Student: Which surface does this 63-residue minibinder cover? Its target is a cyanovirin-N domain-containing protein from the Colletotrichum orchidearum species complex.

The target is: MKAINALVLPALLANGALAGFSGFMGNCKFMAFSRGKDEKNPAIIYECPLKDGAEWPHISCSMVQLNDCFANRGGKLVISERGNFGHSCENCRYDPDNGVLDCQCGDGAGGKKDTYIWIGESVRTAAYGKVHCYGIIPGANCNF

The starting binder is: MKYEFDIQFYDKEQGRYVAVVRDEDGDEDIVMVLVKDGKIVKALNADDPELLDQLLDKIKEIE

Co-folded model of the target and the binder:
């Protein structure tokens, strides 16, 4: 059991934490996280079955540019279509066990703040095994 | 050029490997390869033979 399952899933949780497990994290497999060029273009890769129970090669792979999904506002990560947070954040990390993106983000006053967000607040599954945010078409150059 | 690799997913039965590649400037990108009979038979998001040869060497270290 990973930390998110042990720490976040008491019997009383119903909606927030379980949405991630029933969404792309519940049906999809984490493949990679990269911070991209100059650490400014963080991306994740997930693959999802094309239908319940399907395994490779009957999957769809999505590369999601997280700049499409979040913004930095005053040193805090928030959901935002094409918010481009990566241009003012650094040292971003992603924990696939709990779906948490963690960065140090500029606060607009010359400082940086530690901030995190559960990416399931913005990132969703869609038809045909796609993973996206805001309906933005994900990269498909990870499909064999 | 010399590359560094972090293989973040692999399945030896399927021959699938996903790596974060880092170049000498520190820029990261993600490369995916399919390996059969000790050779890369398909590569996505990379077409540089030097990079792919280095990635294959890294893959062979996994044992």
């Amino acid at each position: 059991m990973k930390a998110i399952n042990a720490l976040v899933l008491p019997a009383l949780l119903a909606n927030g934490a379980l949405a991630g497990f029933s969404g792309f994290m519940g049906n999809c497999k984490f493949m990679a996280f990269s911070r991209g060029k100059d650490e400014k273009n963080p991306a994740i890769i997930y693959e999802c079955p094309l239908k319940d129970g399907a395994e490779w090669p009957h999957i769809s792979c999505s590369m999601v540019q997280l700049n499409d999904c979040f913004a930095n506002r005053g040193g805090k990560l928030v959901i935002s279509e094409r918010g481009n947070f990566g241009h003012s954040c650094e040292n971003c990390r992603y924990d696939p066990d709990n779906g948490v993106l963690d960065c140090q983000c500029g606060d607009g006053a010359g400082g940086k703040k530690d901030t995190y967000i559960w990416i399931g607040e913005s990132v969703r599954t869609a038809a045909y095994g796609k993973v996206h945010c805001y309906g933005i078409i994900p990269g498909a150059n990870c499909n064999f | 050029m010399k590359y560094e690799f972090d293989i973040q997913f692999y399945d030896k039965e399927q021959g699938r490997y996903v790596a974060v590649v880092r170049d000498e400037d520190g820029d990261e990108d993600i490369v995916m390869v399919l390996v059969k009979d000790g050779k890369i038979v398909k590569a996505l998001n990379a077409d540089d033979p030097e990079l792919l040869d280095q990635l294959l060497d890294k893959i062979k270290e996994i044992e």

Tutor: It covers the target strand from K29 to S34, the following loop, and a patch including E47, W56 and the tail ending at F144. All structures and binding outcomes here are computed, not measured. Each variant is built on the best design so far, the template.

Student: Is binding preserved with R to V at position 16, D to W at 27 and V to M at 33?

Tutor: No, predicted binding is greatly reduced, with no reliable placement on the target. Binder R16 and D27 form salt bridges to target E47 and K37 in the template. Removing them may hurt, though the three changes can't be separated.

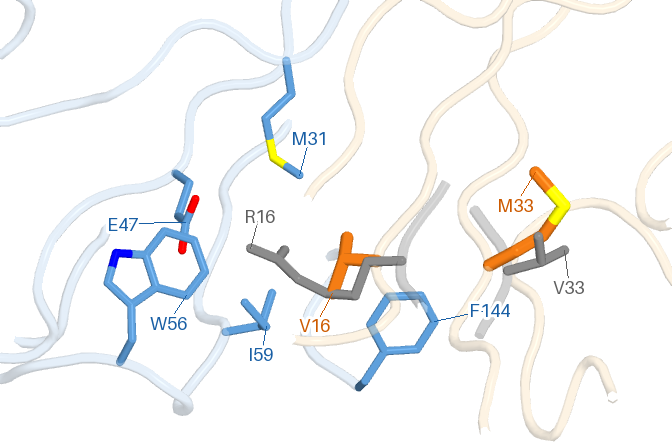
R to V at 16 and V to M at 33 near target E47, W56 and F144, with old side chains gray, new ones orange and target residues blue. Dashes in these pictures mark polar contacts in a single prediction; the discussion ignores those that don't recur across predictions.

Student: How does E to M at position 28 alter recognition?

Tutor: Predicted recognition worsens. Methionine still rests against target R35 and G36, but loses the hydrogen bonds to both and the salt bridge to R35. Packing alone seems insufficient.

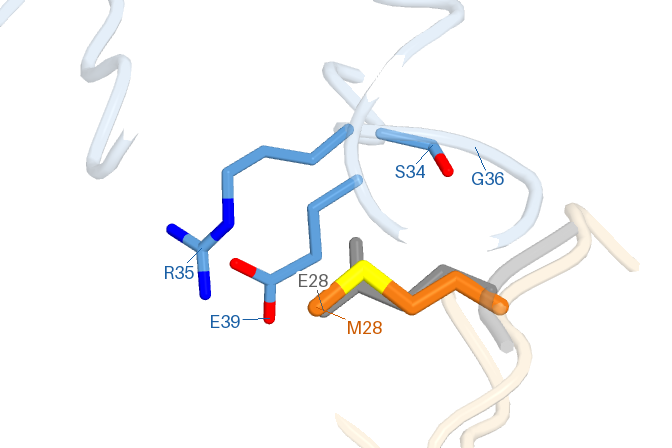
E to M at 28, beside target R35 and G36.

Student: Is I to L at position 30 an upgrade?

Tutor: No, it's a predicted downgrade. Leucine keeps target S34 and I45 but trades A32 for M63. Isoleucine, branching nearer the backbone, may fit this spot better.

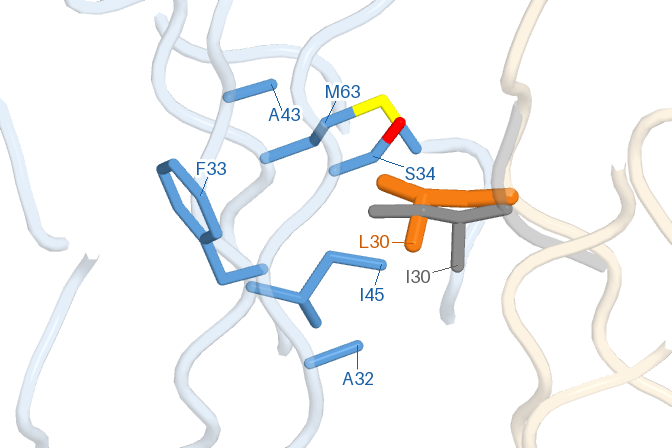
I to L at 30, among target A32, S34, I45 and M63.

Student: Does L to I at position 44 favour binding or disfavour it?

Tutor: Neither, the prediction suggests. Leucine touches target C142, N143 and F144, and isoleucine only C142, so some of that packing appears dispensable.

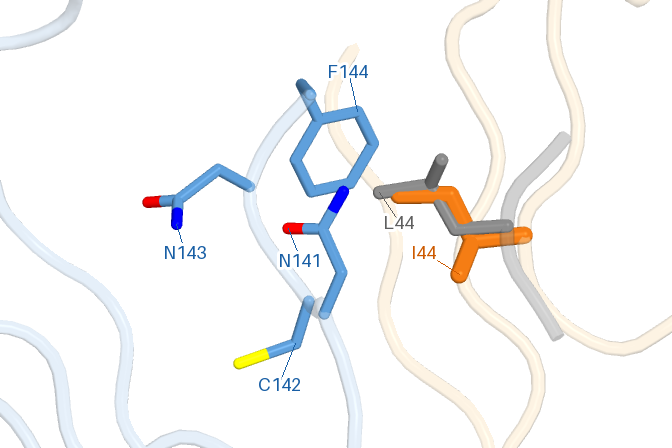
L to I at 44, beside target N141 through F144.

Student: What do Q to K at position 8, Q to L at 14 and K to E at 42 do to the complex's strength?

Tutor: They're expected to weaken it sharply, and no credible complex emerges. In the template, binder Q14 touches target W56, while Q8 and K42 hydrogen-bond to the backbones of target F33 and F144. Disrupting either bond could contribute.

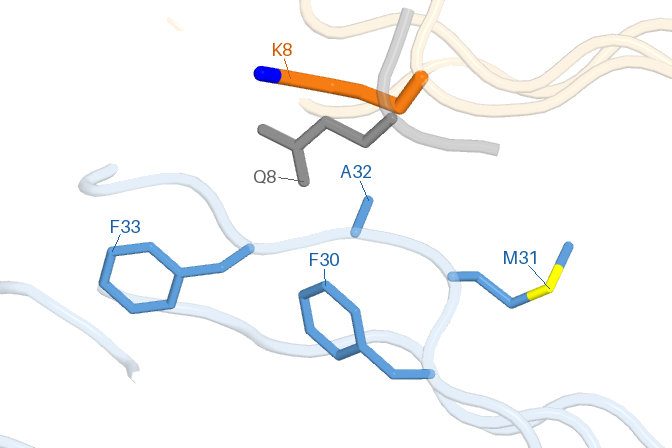
Q to K at 8, near target A32 and F33.

Student: Does binding survive V to A at position 33, L to K at 34 and L to W at 44?

Tutor: No, predicted binding falls steeply, leaving the arrangement uncertain. Binder L34 lies against target W56 and F144, where a charge may fit poorly. The bulky tryptophan or smaller alanine could also matter.

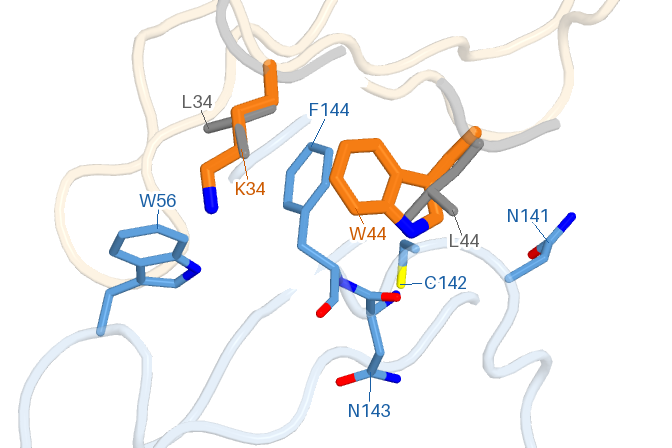
L to W at 44 and L to K at 34, overlaid on the earlier pose near target W56 and F144.

Student: How does L to R at position 44 affect recognition?

Tutor: Predicted recognition is about unchanged. Arginine keeps target F144, trades C142 for N141 and hydrogen-bonds to the N143 backbone, while binder R16 loses target F144. Gains and losses may cancel.

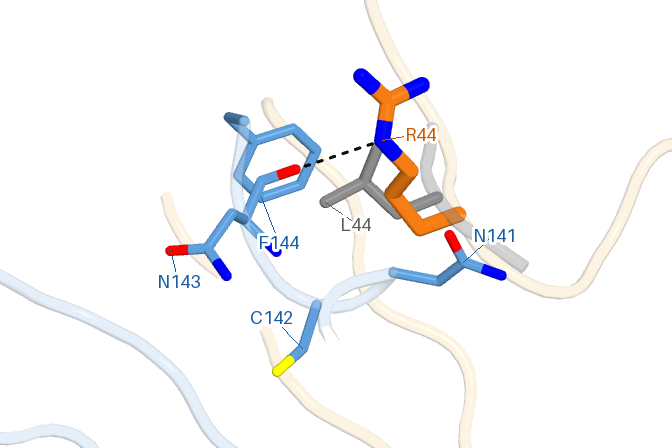
L to R at 44, beside target N141 through F144.

Student: Is D to R at position 29 an upgrade?

Tutor: No, it's a predicted sideways move. Either side chain only grazes target S34, which may explain why reversing the charge matters so little.

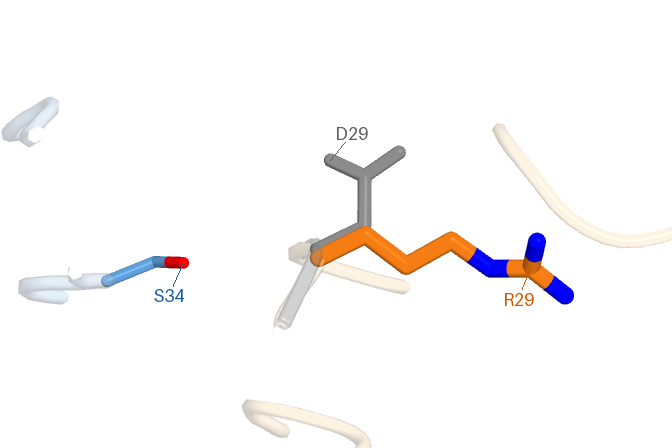
D to R at 29, near target S34.

Student: Does D to T at position 29 favour binding?

Tutor: It favours predicted binding, and this becomes the template. Threonine also only grazes target S34, so contacts don't explain the gain. It generally suits strands and may steady this one, which carries binder E28 and I30.

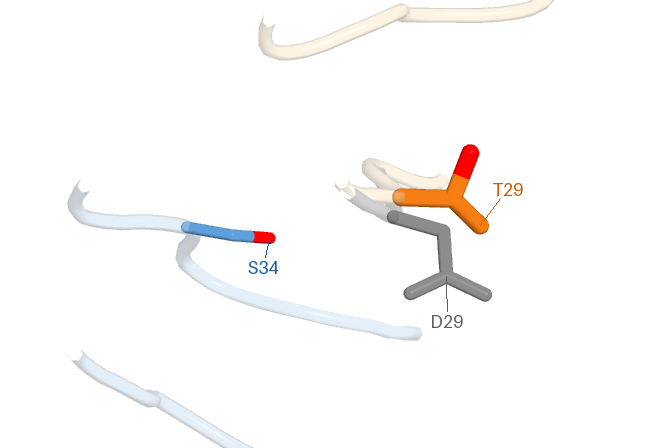
D to T at 29, near target S34.

Student: What does Q to K at position 8 alone do to the complex?

Tutor: It greatly weakens the modelled complex. Lysine still touches target A32 but loses the hydrogen bond to the F33 backbone, and binder V18 loses target M31. Glutamine's amide may help align the two proteins.

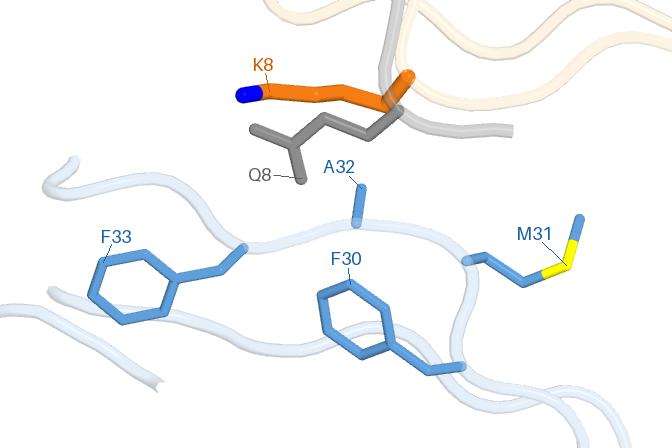
Q to K at 8, near target M31, A32 and F33.

Student: Is binding preserved with Q to L at position 14, L to K at 44 and N to I at 45?

Tutor: Preserved and improved, by prediction, so all three join T29 in the template. Binder L14 keeps the contact with target W56. Binder K44 extends leucine's packing to span target N141 through F144, hydrogen-bonding to the N143 backbone. Binder I45 exchanges a hydrogen bond to target N141 for packing against N141 and C142.

Elsewhere, binder M32 and L34 gain target C61 and W56, while binder K42 loses its hydrogen bond. Fuller coverage of the tail may help, but no single change can be credited.

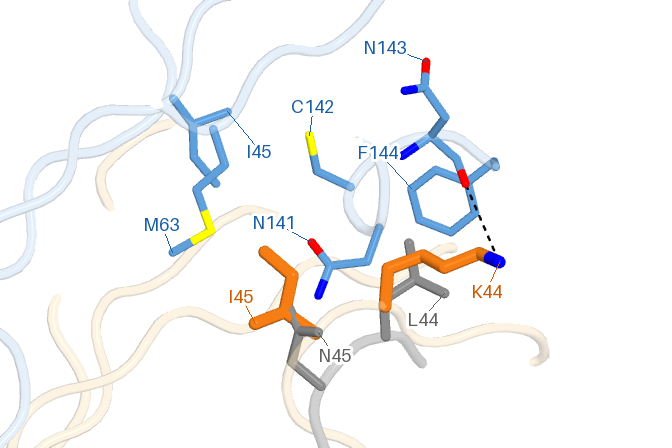
L to K at 44 and N to I at 45, beside target N141 through F144.

Student: How do Q to Y at position 8, F to W at 9 and T to H at 29 alter recognition?

Tutor: Predicted recognition worsens severely, without a dependable binding position. Binder Q8's amide and the favourable T29 are gone, and tryptophan may crowd target K29 and M31, where phenylalanine sits in the template.

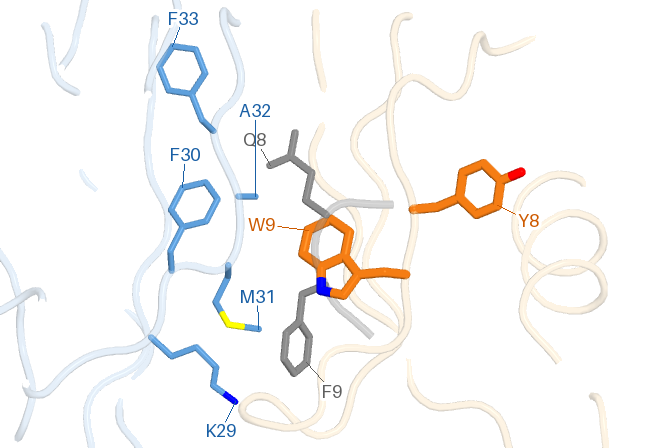
F to W at 9 and Q to Y at 8, overlaid on the earlier pose near target K29 through F33.

Student: Is combining D to E at position 27, E to W at 28 and K to Y at 42 an upgrade?

Tutor: No, it's a large predicted downgrade, and the new contacts are uncertain. Tryptophan cannot replace binder E28's salt bridge to target R35. The other changes may disturb contacts with target K37 and F144.

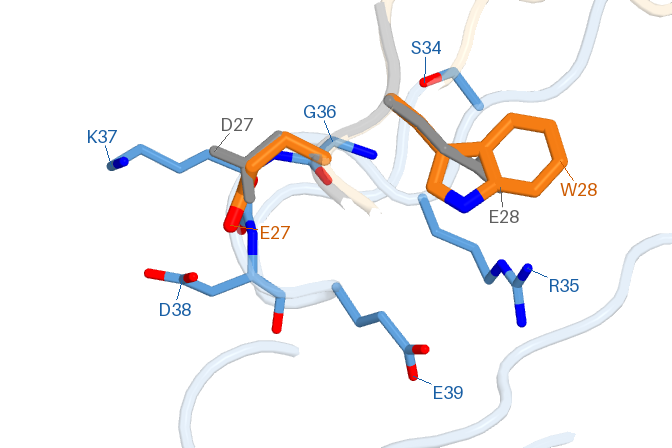
E to W at 28 and D to E at 27, overlaid on the earlier pose near target R35 and K37.

Student: Do D to E at position 27, L to S at 34 and I to V at 45 favour binding?

Tutor: They strongly disfavour predicted binding, and no convincing fit appears. Smaller side chains at 34 and 45 may leave target W56 and the tail less covered, while the longer acid may meet target K37 poorly.

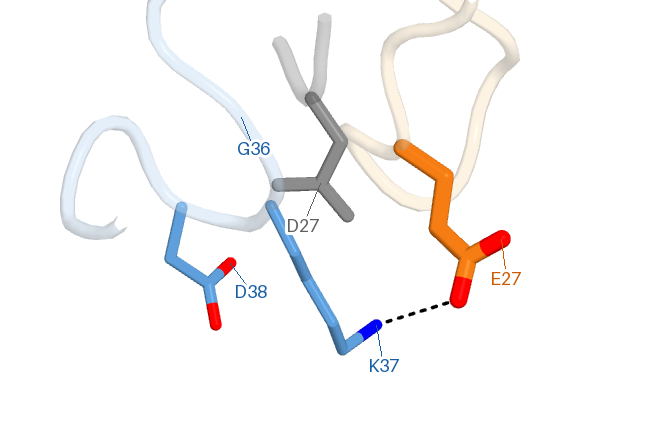
D to E at 27, beside target G36, K37 and D38.

Student: What does M to I at position 32 do to the complex's strength?

Tutor: It's predicted to weaken it. Isoleucine keeps target C142 and F144 but misses C61, and binder I45 loses target N141. Methionine's longer, flexible chain seems useful here.

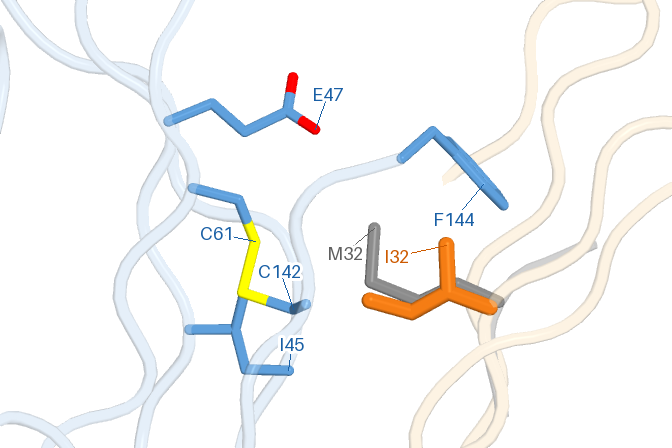
M to I at 32, among target C61, C142 and F144.

Student: Is binding preserved with R to D at position 16, V to Y at 18 and T to H at 29?

Tutor: No, computed binding is much reduced, with no trustworthy placement. Aspartate could repel target E47, arginine's salt-bridge partner. Tyrosine might crowd target M31, and T29 is lost too.

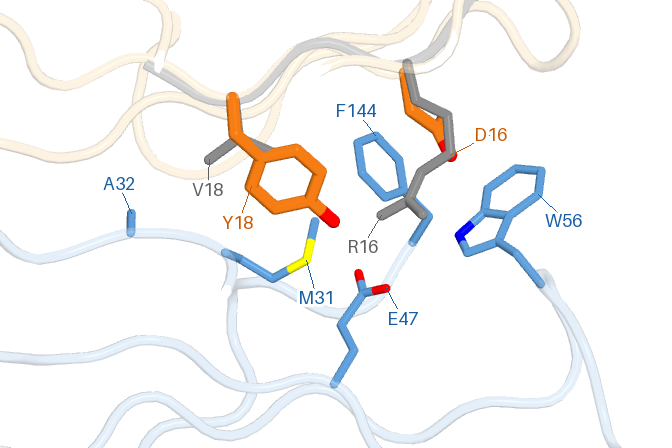
R to D at 16 and V to Y at 18, overlaid on the earlier pose near target M31 and E47.

Student: How do R to F at position 16, R to D at 22 and M to F at 32 alter recognition?

Tutor: Predicted recognition is far worse, and the interface is unresolved. Replacing binder R22 removes a like charge near target R35, but any benefit seems outweighed, perhaps by losing the bridge to target E47 or forcing a ring into methionine's space.

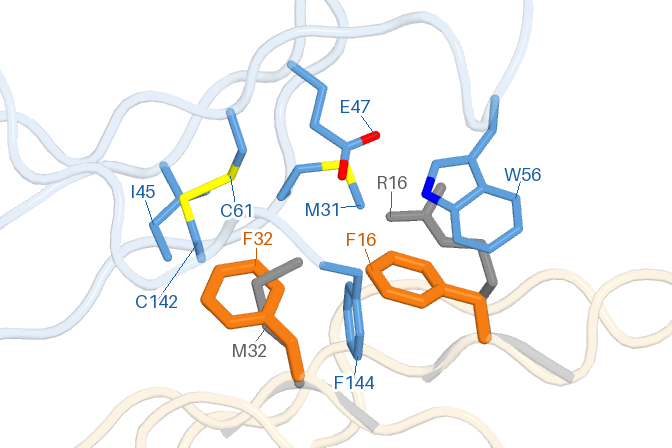
M to F at 32 and R to F at 16, overlaid on the earlier pose near target E47, W56 and C61.

Student: Which design comes out best?

Tutor: The one carrying Q to L at 14, D to T at 29, L to K at 44 and N to I at 45. Its predicted binding is far better than the start's, with a confidently modelled interface.

Its sequence is: MKYEFDIQFYDKELGRYVAVVRDEDGDETIVMVLVKDGKIVKAKIADDPELLDQLLDKIKEIE

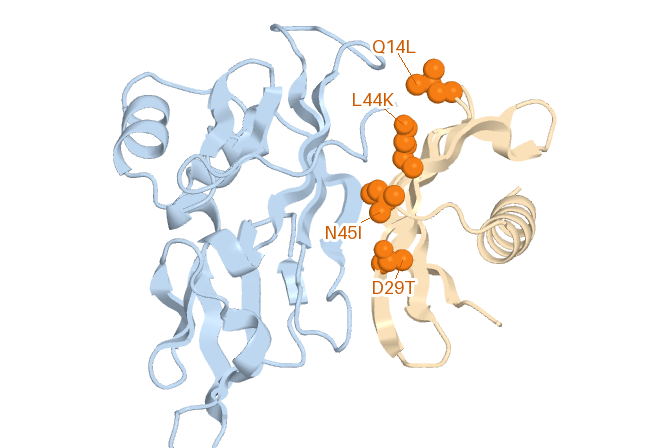
The final complex, with the target pale blue, the binder pale orange and side chains differing from the start as orange spheres.

Student: So what does this target want from a binder?

Tutor: The predictions favour polar anchors around closely fitted hydrophobic side chains. Single changes support binder Q8 for the target's F33 backbone, E28 for target R35, branched I30 against target A32, flexible M32 reaching target C61, and threonine at 29.

Combined changes more tentatively support binder R16 and D27 for salt bridges, L34 against the target's aromatic rings, and L14, K44 and I45 as a set. Position 44 is tolerant, also accepting leucine, isoleucine or arginine.

The predictions argue against removing the polar anchors or assuming that similar hydrophobic residues are interchangeable at 30 and 32. Every variant introducing an aromatic side chain also fares badly, though always alongside other changes.